The target is an acylphosphatase from Alphaproteobacteria.

Target sequence: MVEDRIARRITVIGKVQGVWFRAWTIEQATAIGGIDGWVRNRMDGSVEALAAGPADKVEALIAKLHEGSPASRVDRVEVEDTPGIVGPGFVQKPTV

Starting minibinder, the first reference: SRRERIIRAASYIFYRYVRELRRRGKLSARDAAYHIRGFRRMARRGDLDQIFDALDFLRDELQ

Here is the predicted structure of the unmutated complex.
Amino acid sequence: MVEDRIARRITVIGKVQGVWFRAWTIEQATAIGGIDGWVRNRMDGSVEALAAGPADKVEALIAKLHEGSPASRVDRVEVEDTPGIVGPGFVQKPTV
Amino acid sequence: SRRERIIRAASYIFYRYVRELRRRGKLSARDAAYHIRGFRRMARRGDLDQIFDALDFLRDELQ
Repeated sequence: MVEDRIARRITVIGKVQGVWFRAWTIEQATAIGGIDGWVRNRMDGSVEALAAGPADKVEALIAKLHEGSPASRVDRVEVEDTPGIVGPGFVQKPTV
Repeated sequence: SRRERIIRAASYIFYRYVRELRRRGKLSARDAAYHIRGFRRMARRGDLDQIFDALDFLRDELQ
């Protein structure tokens, strides 16, 4: 059965850089399973992610991003639909 | 190697920042442990980007 796959672009705003947020996000996506995409820092101080997979799993990752890594402070999570195409795996991308 | 020397220098600065933030009461023991575990993991991977990101954060917290 082919899962009902969604893709979301997620922007996390707050004290979210320098607190291992990207590595933590990869760990959460991997633990949930079935999520492809990436995470990166942006020059404006935000963390950006693209997550694609079954809707329930993508939503679970977004819920984790609201919590943030242990030393972070997440002020806001912005989520938007995206036609983004990602390869298999959940990886870190360079800062933009 | 050059990378190893950079990581060694970064480690010296990192632990000084953590120690000073702890002394000032600006970093809990739990959060310090989290930062130290993360630093060790990124040092093993050679992920300089995340290492420098963390140094910038800790420096800013001292100000």

All structures and binding outcomes here are computed predictions, not measurements.

## Mutant 1: Glu61→Ile

Glu61, in the binder's third helix, forms a salt bridge with target Lys15. What does Glu61→Ile do to predicted binding?

Result: The mutant is a poorer predicted binder than the reference, and it cannot be placed reliably on the target. Isoleucine has no charge to pair with lysine, so the missing salt bridge is a likely cause.

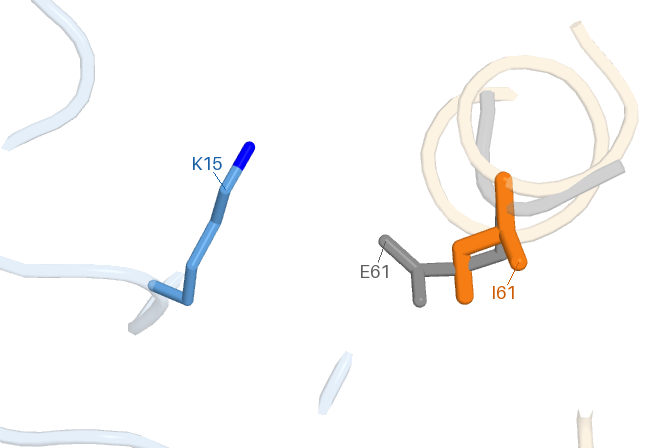
Glu61→Ile beside target Lys15, with the old side chain in gray, the new one in orange and the target's residues in blue. The close-ups each come from a single predicted structure, whose polar contacts are dashed; the description keeps to bonds found in a majority of the models.

## Mutant 2: Arg3→Ile

Arg3, near the start of the binder's first helix, has no lasting contact with the target. How does Arg3→Ile compare with the reference?

Result: Predicted binding is about the same, and the reference stays. Ile3 also stays clear of the target, which probably explains why trading a charge for a hydrophobic group matters so little.

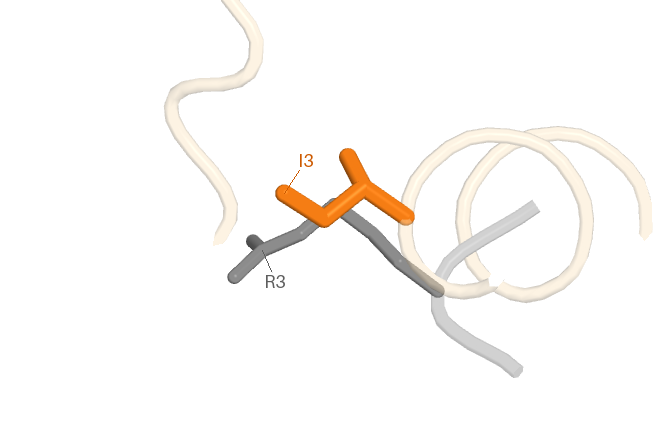
Arg3→Ile, with no target residue near enough to be drawn.

## Mutant 3: Arg41→Tyr

Arg41, in the binder's second helix, only grazes target Glu27. What follows from Arg41→Tyr?

Result: This swap gives a poorer predicted binder, with an uncertain position on the target. Opposite charges attract even without close contact, so arginine may offer Glu27 something that a neutral ring cannot.

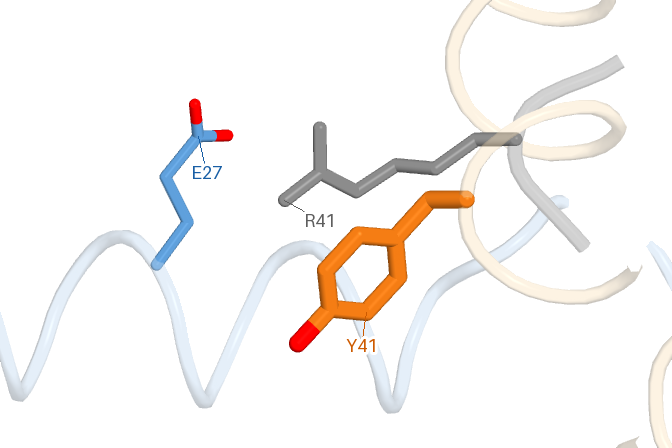
Arg41→Tyr near target Glu27.

## Mutant 4: His35→Val and Gly38→Tyr

In the binder's second helix, His35 rests against target Val19 and Ala71, and its backbone hydrogen-bonds to target Trp20. Binder Gly38 just brushes Trp20. How do His35→Val and Gly38→Tyr fare together?

Result: The mutant is a far poorer predicted binder, and no dependable binding arrangement emerges. Tyrosine may crowd Trp20 where glycine left room, or valine may fit less well than histidine. The two effects cannot be separated.

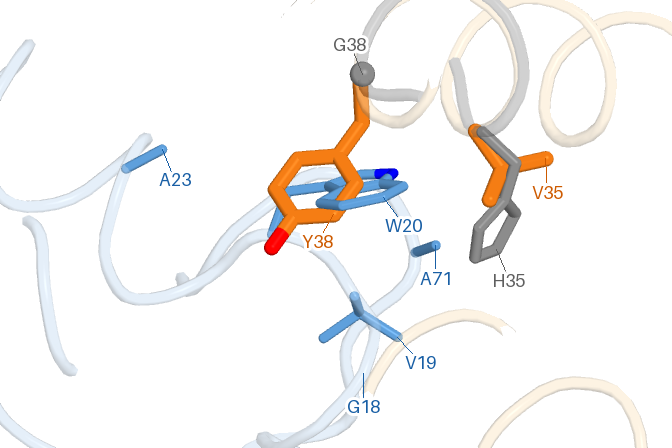
His35→Val and Gly38→Tyr, overlaid on the reference's pose, with target Gly18, Val19, Trp20, Ala23 and Ala71.

## Mutant 5: Asp49→Gln and Ala54→Thr

In the binder's third helix, Asp49 makes a salt bridge with target Arg22, and Ala54 lies against target Trp20. What is the effect of Asp49→Gln with Ala54→Thr?

Result: The pair makes a poorer predicted binder whose placement is doubtful. Glutamine lacks the charge that suits Arg22, while threonine is bulkier than alanine and less comfortable in a helix. Either could be responsible.

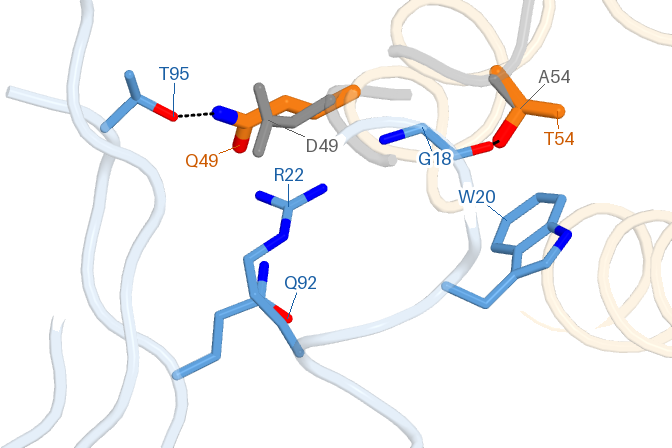
Asp49→Gln and Ala54→Thr with target Gly18, Trp20, Arg22, Gln92 and Thr95.

## Mutant 6: Gln50→Ser

Gln50, in the binder's third helix, touches target Trp20, Arg22 and Gln92, and hydrogen-bonds to Gln92. What happens with Gln50→Ser?

Result: This mutant is a far better predicted binder and becomes the reference. Ser50 gives up Gln92 but still meets Trp20, and it now hydrogen-bonds to Arg22. Binder Phe57 gains contact with target Lys15, while binder Asp53 leaves target Gln17 and Gly18. A small hydroxyl side chain may let the helix settle more comfortably against Trp20 and Arg22.

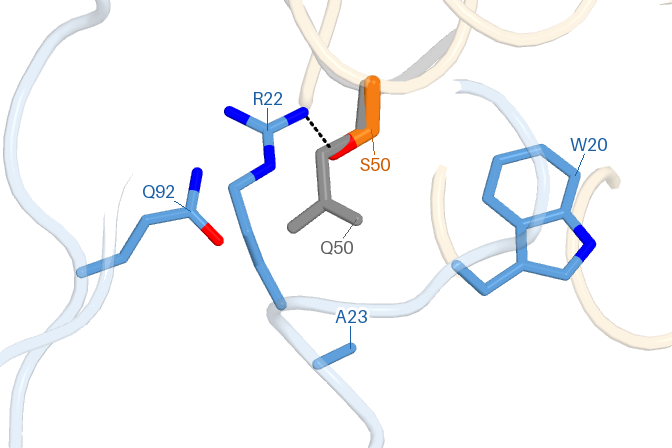
Gln50→Ser with target Trp20, Arg22, Ala23 and Gln92.

## Mutant 7: Ile51→Trp

Ile51, next along the binder's third helix, makes only glancing contact with target Trp20. How does Ile51→Trp perform against the Ser50 reference?

Result: It is a far poorer predicted binder, with no trustworthy fit to the target. Because isoleucine contributes so little direct contact, the large ring may instead upset the packing of the binder's own helices.

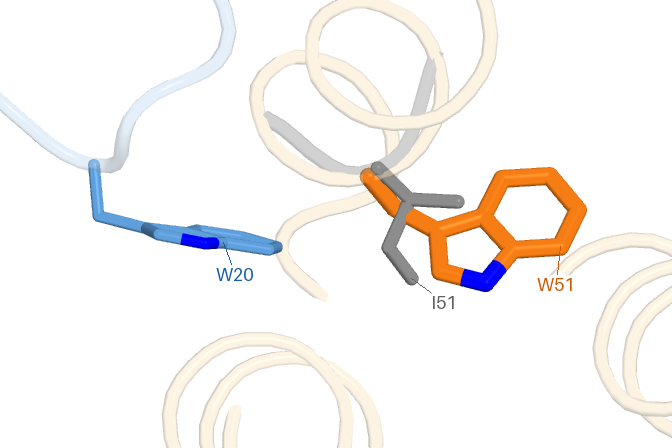
Ile51→Trp near target Trp20.

## Mutant 8: Ile51→Met

Methionine is close to isoleucine in size but is unbranched and flexible. What does Ile51→Met do at this spot on the fringe of target Trp20?

Result: Again the mutant is a far poorer predicted binder. Met51 holds no steady contact with the target, but so faint a loss hardly explains the drop. Taken with the tryptophan swap, it suggests that isoleucine's particular shape supports the binder's fold.

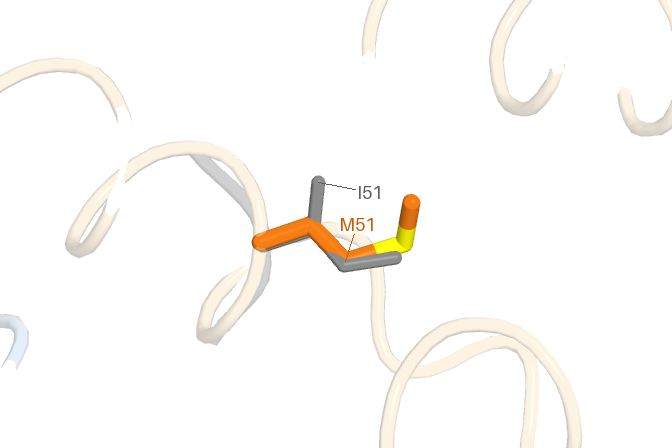
Ile51→Met, with no target residue within drawing range.

## Mutant 9: Phe57→Tyr and Glu61→Leu

In the binder's third helix, Phe57 covers target Lys15, Gly18 and Val19, and Glu61 pairs with the charge of Lys15. Where do Phe57→Tyr and Glu61→Leu leave the design?

Result: Together they yield a far poorer predicted binder. Tyr57 keeps Gly18 and Val19, but neither new residue holds Lys15, and a hydrogen bond gained between binder His35 and target Trp20 does not compensate. Losing the salt bridge fits the Glu61→Ile result, though the tyrosine hydroxyl may add to the cost.

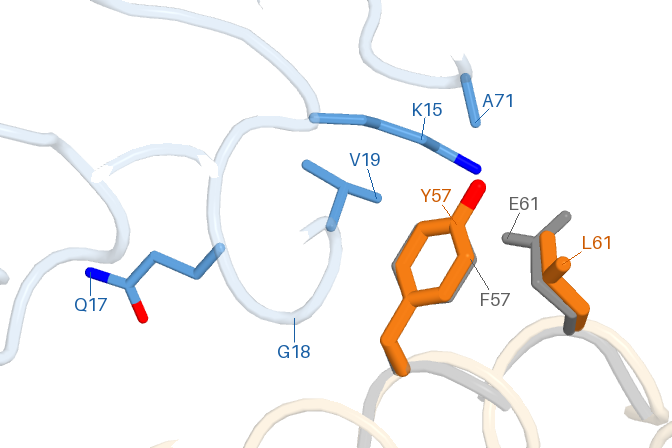
Phe57→Tyr and Glu61→Leu with target Lys15, Gln17, Gly18, Val19 and Ala71.

## Mutant 10: Asp31→Tyr

Asp31, in the binder's second helix, lightly touches target Ala71. Which way does Asp31→Tyr move the prediction?

Result: The tyrosine mutant is a poorer predicted binder, even though Tyr31 now sits against Ala71. The contacts do not explain this, although a large, rigid ring may be awkward beside this target loop.

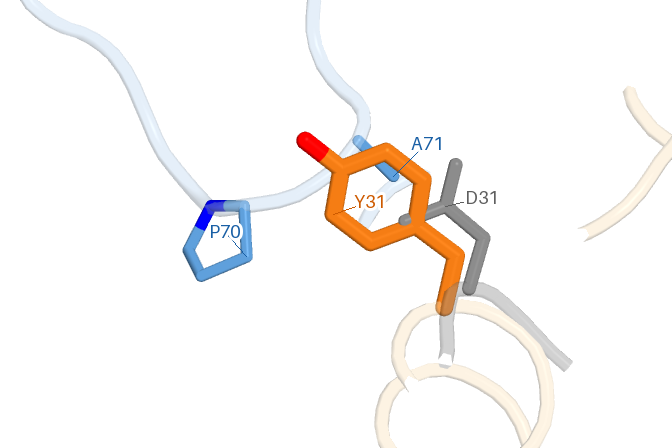
Asp31→Tyr beside target Pro70 and Ala71.

## Mutant 11: Tyr34→Phe

Tyr34, in the binder's second helix, nestles among target Val19, Trp20, Pro70 and Ala71 and hydrogen-bonds to the Val19 backbone. Tyr34→Phe removes just its hydroxyl. What is the outcome?

Result: The mutant is a far poorer predicted binder. Phe34 keeps Trp20, Pro70 and Ala71 and adds target Ser69, while binder His35 gains a hydrogen bond to Trp20. All contact between position 34 and Val19 is gone, however, which suggests that the hydroxyl anchors the ring to that loop.

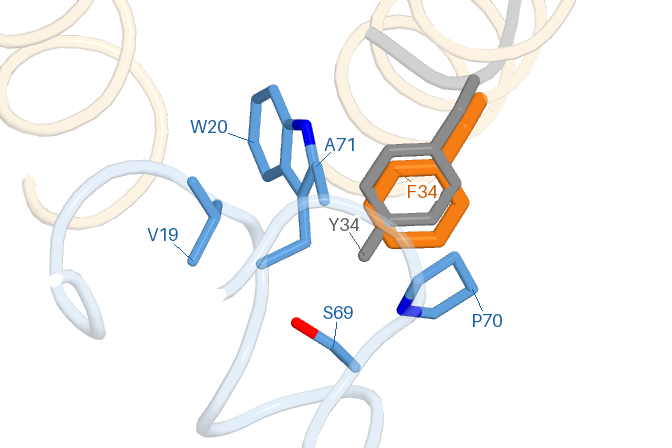
Tyr34→Phe with target Val19, Trp20, Ser69, Pro70 and Ala71.

## Mutant 12: Arg41→Leu

In the current reference, Arg41 of the binder's second helix forms a salt bridge with target Glu27. How does Arg41→Leu fare?

Result: A poorer predicted binder comes of this swap. Leu41 makes no lasting target contact, though binder Arg37 takes over the bridge to Glu27 and binder His35 hydrogen-bonds to target Trp20. As with tyrosine, the likely cost is the positive charge at position 41, for which Arg37 seems an incomplete substitute.

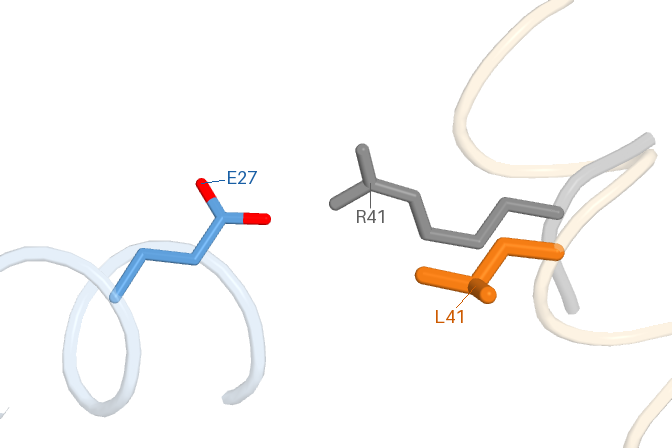
Arg41→Leu near target Glu27.

## Mutant 13: Tyr34→Ile

Binder Tyr34 spans two target loops, bonding to the Val19 backbone and touching Val19, Trp20, Pro70 and Ala71. What does Tyr34→Ile bring?

Result: This is a far poorer predicted binder. Ile34 reaches only Pro70. Binder Ser50 loses its hydrogen bond to target Arg22, and binder Asp53 returns to target Gln17 and Gly18. Isoleucine is apparently too short to span the site, and like phenylalanine it has no hydroxyl.

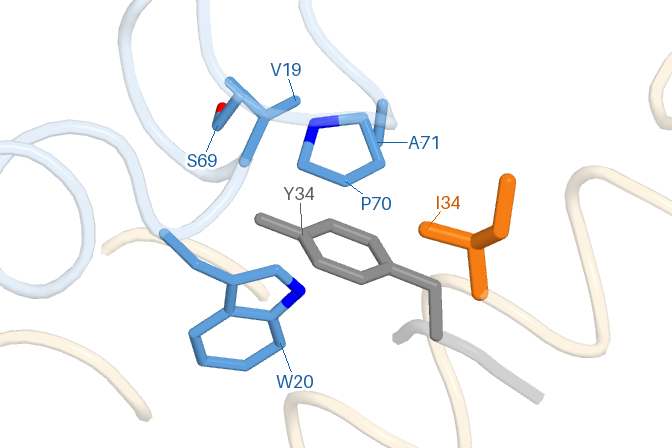
Tyr34→Ile with target Val19, Trp20, Ser69, Pro70 and Ala71.

## Mutant 14: Phe14→His

Phe14, in the binder's first helix, has no consistent contact with the target. What comes of Phe14→His, which substitutes a smaller, more polar ring?

Result: The mutant is a better predicted binder, and His14 joins Ser50 in the new reference. The histidine only skims target Trp20, too little to account clearly for the gain. It may subtly alter how the binder's helices sit together.

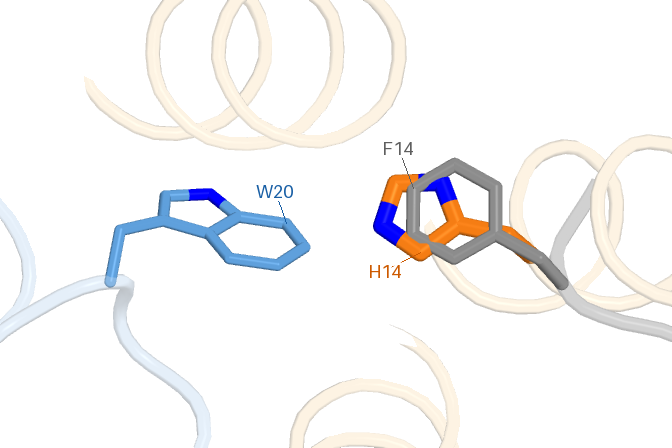
Phe14→His near target Trp20.

## Mutant 15: Tyr34→Glu

In this reference, binder Tyr34 hydrogen-bonds to the backbone of target Val19 and leans on target Trp20, Pro70 and Ala71. How does Tyr34→Glu compare?

Result: Glutamate makes for a far poorer predicted binder, with Glu34 touching only Pro70. Binder Asp31 and His35 both lose Ala71, and binder Ser50 loses its bond to target Arg22. A charge probably suits this nonpolar patch badly, and the swaps at this position together suggest that ring and hydroxyl are both needed.

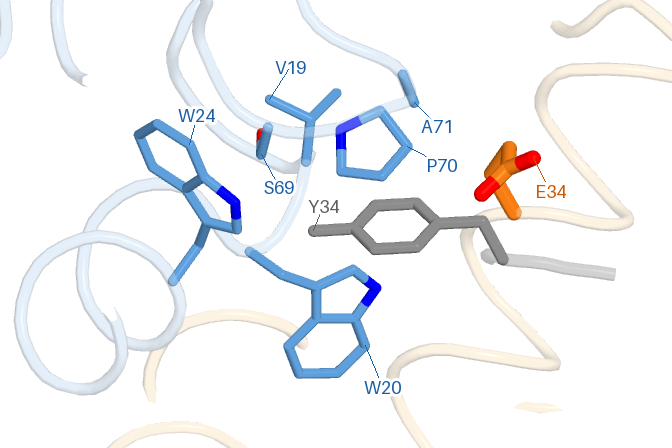
Tyr34→Glu with target Val19, Trp20, Trp24, Ser69, Pro70 and Ala71.

## Mutant 16: Asp53→Ser

Asp53, in the binder's third helix, forms a salt bridge with target Arg22 and a hydrogen bond with target Asn41. What does Asp53→Ser do?

Result: The mutant is about as good a predicted binder as the reference, which is kept. Ser53 drops those interactions and hydrogen-bonds to the backbone of target Gly18. That bond may offset the loss, especially with binder Asp49 still available to Arg22.

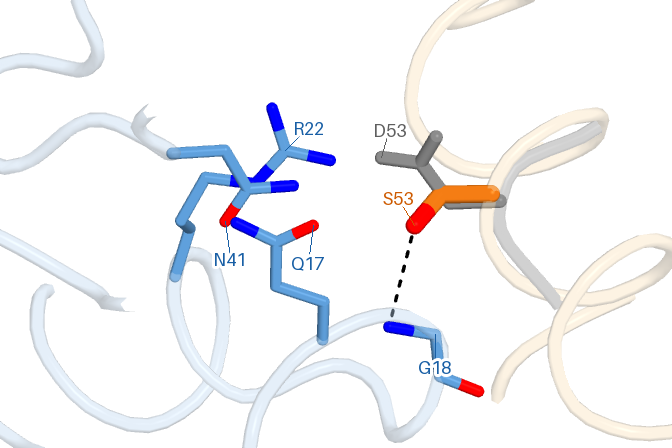
Asp53→Ser with target Gln17, Gly18, Arg22 and Asn41.

## Mutant 17: Asp31→Ile and Asp56→Arg

Asp31, in the binder's second helix, now rests on target Ala71, while Asp56, in its third, has no stable target contact. What do Asp31→Ile and Asp56→Arg do in combination?

Result: They give a better predicted binder, and both are carried into the reference. Ile31 contacts target Pro70 as well as Ala71, whereas Arg56 stays off the target. A compact hydrophobic side chain may suit this loop better than aspartate or the bulky tyrosine tried earlier. Still, Arg56 changes the binder's charge, so neither swap can take sole credit.

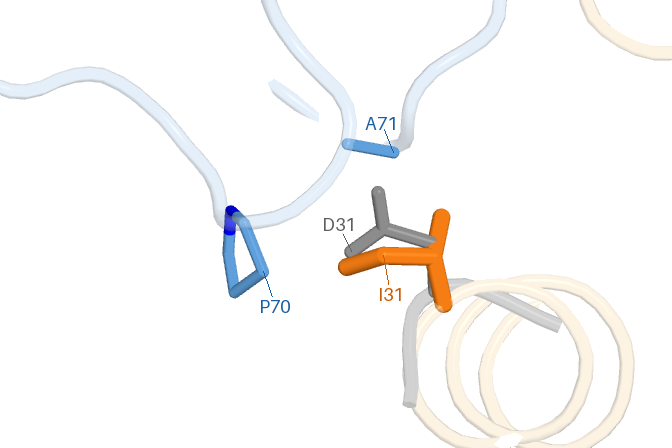
Asp31→Ile beside target Pro70 and Ala71.

## Mutant 18: Met42→Ala and Glu61→Gln

Met42, in the binder's second helix, presses on target Trp20, and Glu61, in its third, bridges to target Lys15. How do Met42→Ala and Glu61→Gln turn out?

Result: The mutant is a poorer predicted binder. Ala42 still meets Trp20, but Gln61 and binder Phe57 both lose Lys15, and binder Ala54 loses target Gly18. New hydrogen bonds from binder His35 to Trp20 and binder Asp53 to the Gly18 backbone do not make up the difference. The missing charge fits the other Glu61 swaps, but shortening Met42 may also matter.

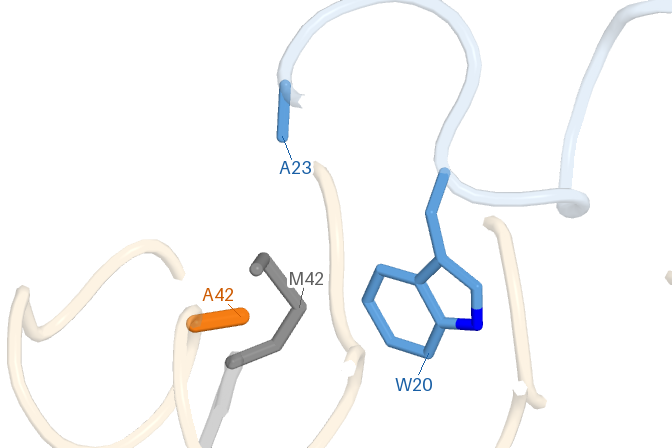
Met42→Ala near target Trp20 and Ala23.

## The overall best design

Mutant 17, carrying Phe14→His, Asp31→Ile, Gln50→Ser and Asp56→Arg, is the best design. It is a far better predicted binder than the start, and its interface is modelled with confidence.

Final sequence: SRRERIIRAASYIHYRYVRELRRRGKLSARIAAYHIRGFRRMARRGDLDSIFDALRFLRDELQ

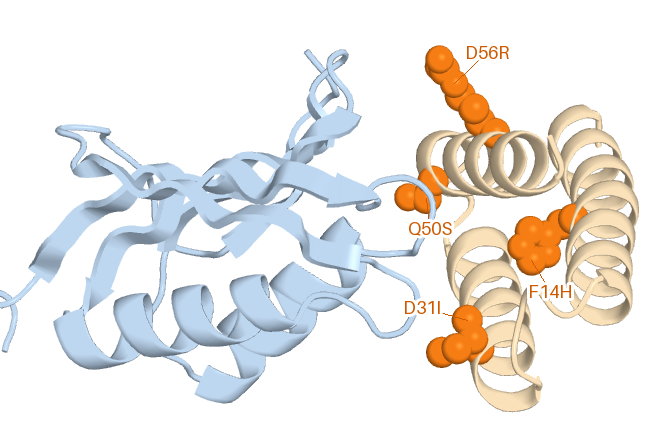
The whole final complex, with the target in pale blue, the binder in pale orange and the side chains that differ from the start as orange spheres.

## What this target wants

The predictions favor a binder whose second and third helices surround target Trp20, using Tyr34, Phe39, Met42, Ser50 and Ala54. Position 34 favors tyrosine, probably for both ring and hydroxyl, although its bond to target Val19 is not seen in the final model. Position 50 favors a small hydroxyl side chain that can bond to target Arg22. Binder Phe57 covers target Lys15, Gly18 and Val19, while binder Ile31, Tyr34 and His35 cover the target's Pro70–Ala71 loop.

Around this core, the predictions favor complementary charges: binder Glu61 for target Lys15, binder Arg41 for target Glu27 and, less certainly, binder Asp49 for target Arg22. Binder position 53 accepts aspartate or serine. Ile51 and His14 are also favored, despite hardly touching the target.

The changes to avoid, on these predictions, are replacing Tyr34 or Ile51, removing the charge at 41 or 61, and putting a large ring at 31. Added bulk at 38 or 54 is suspect too, though each was tried only alongside another swap.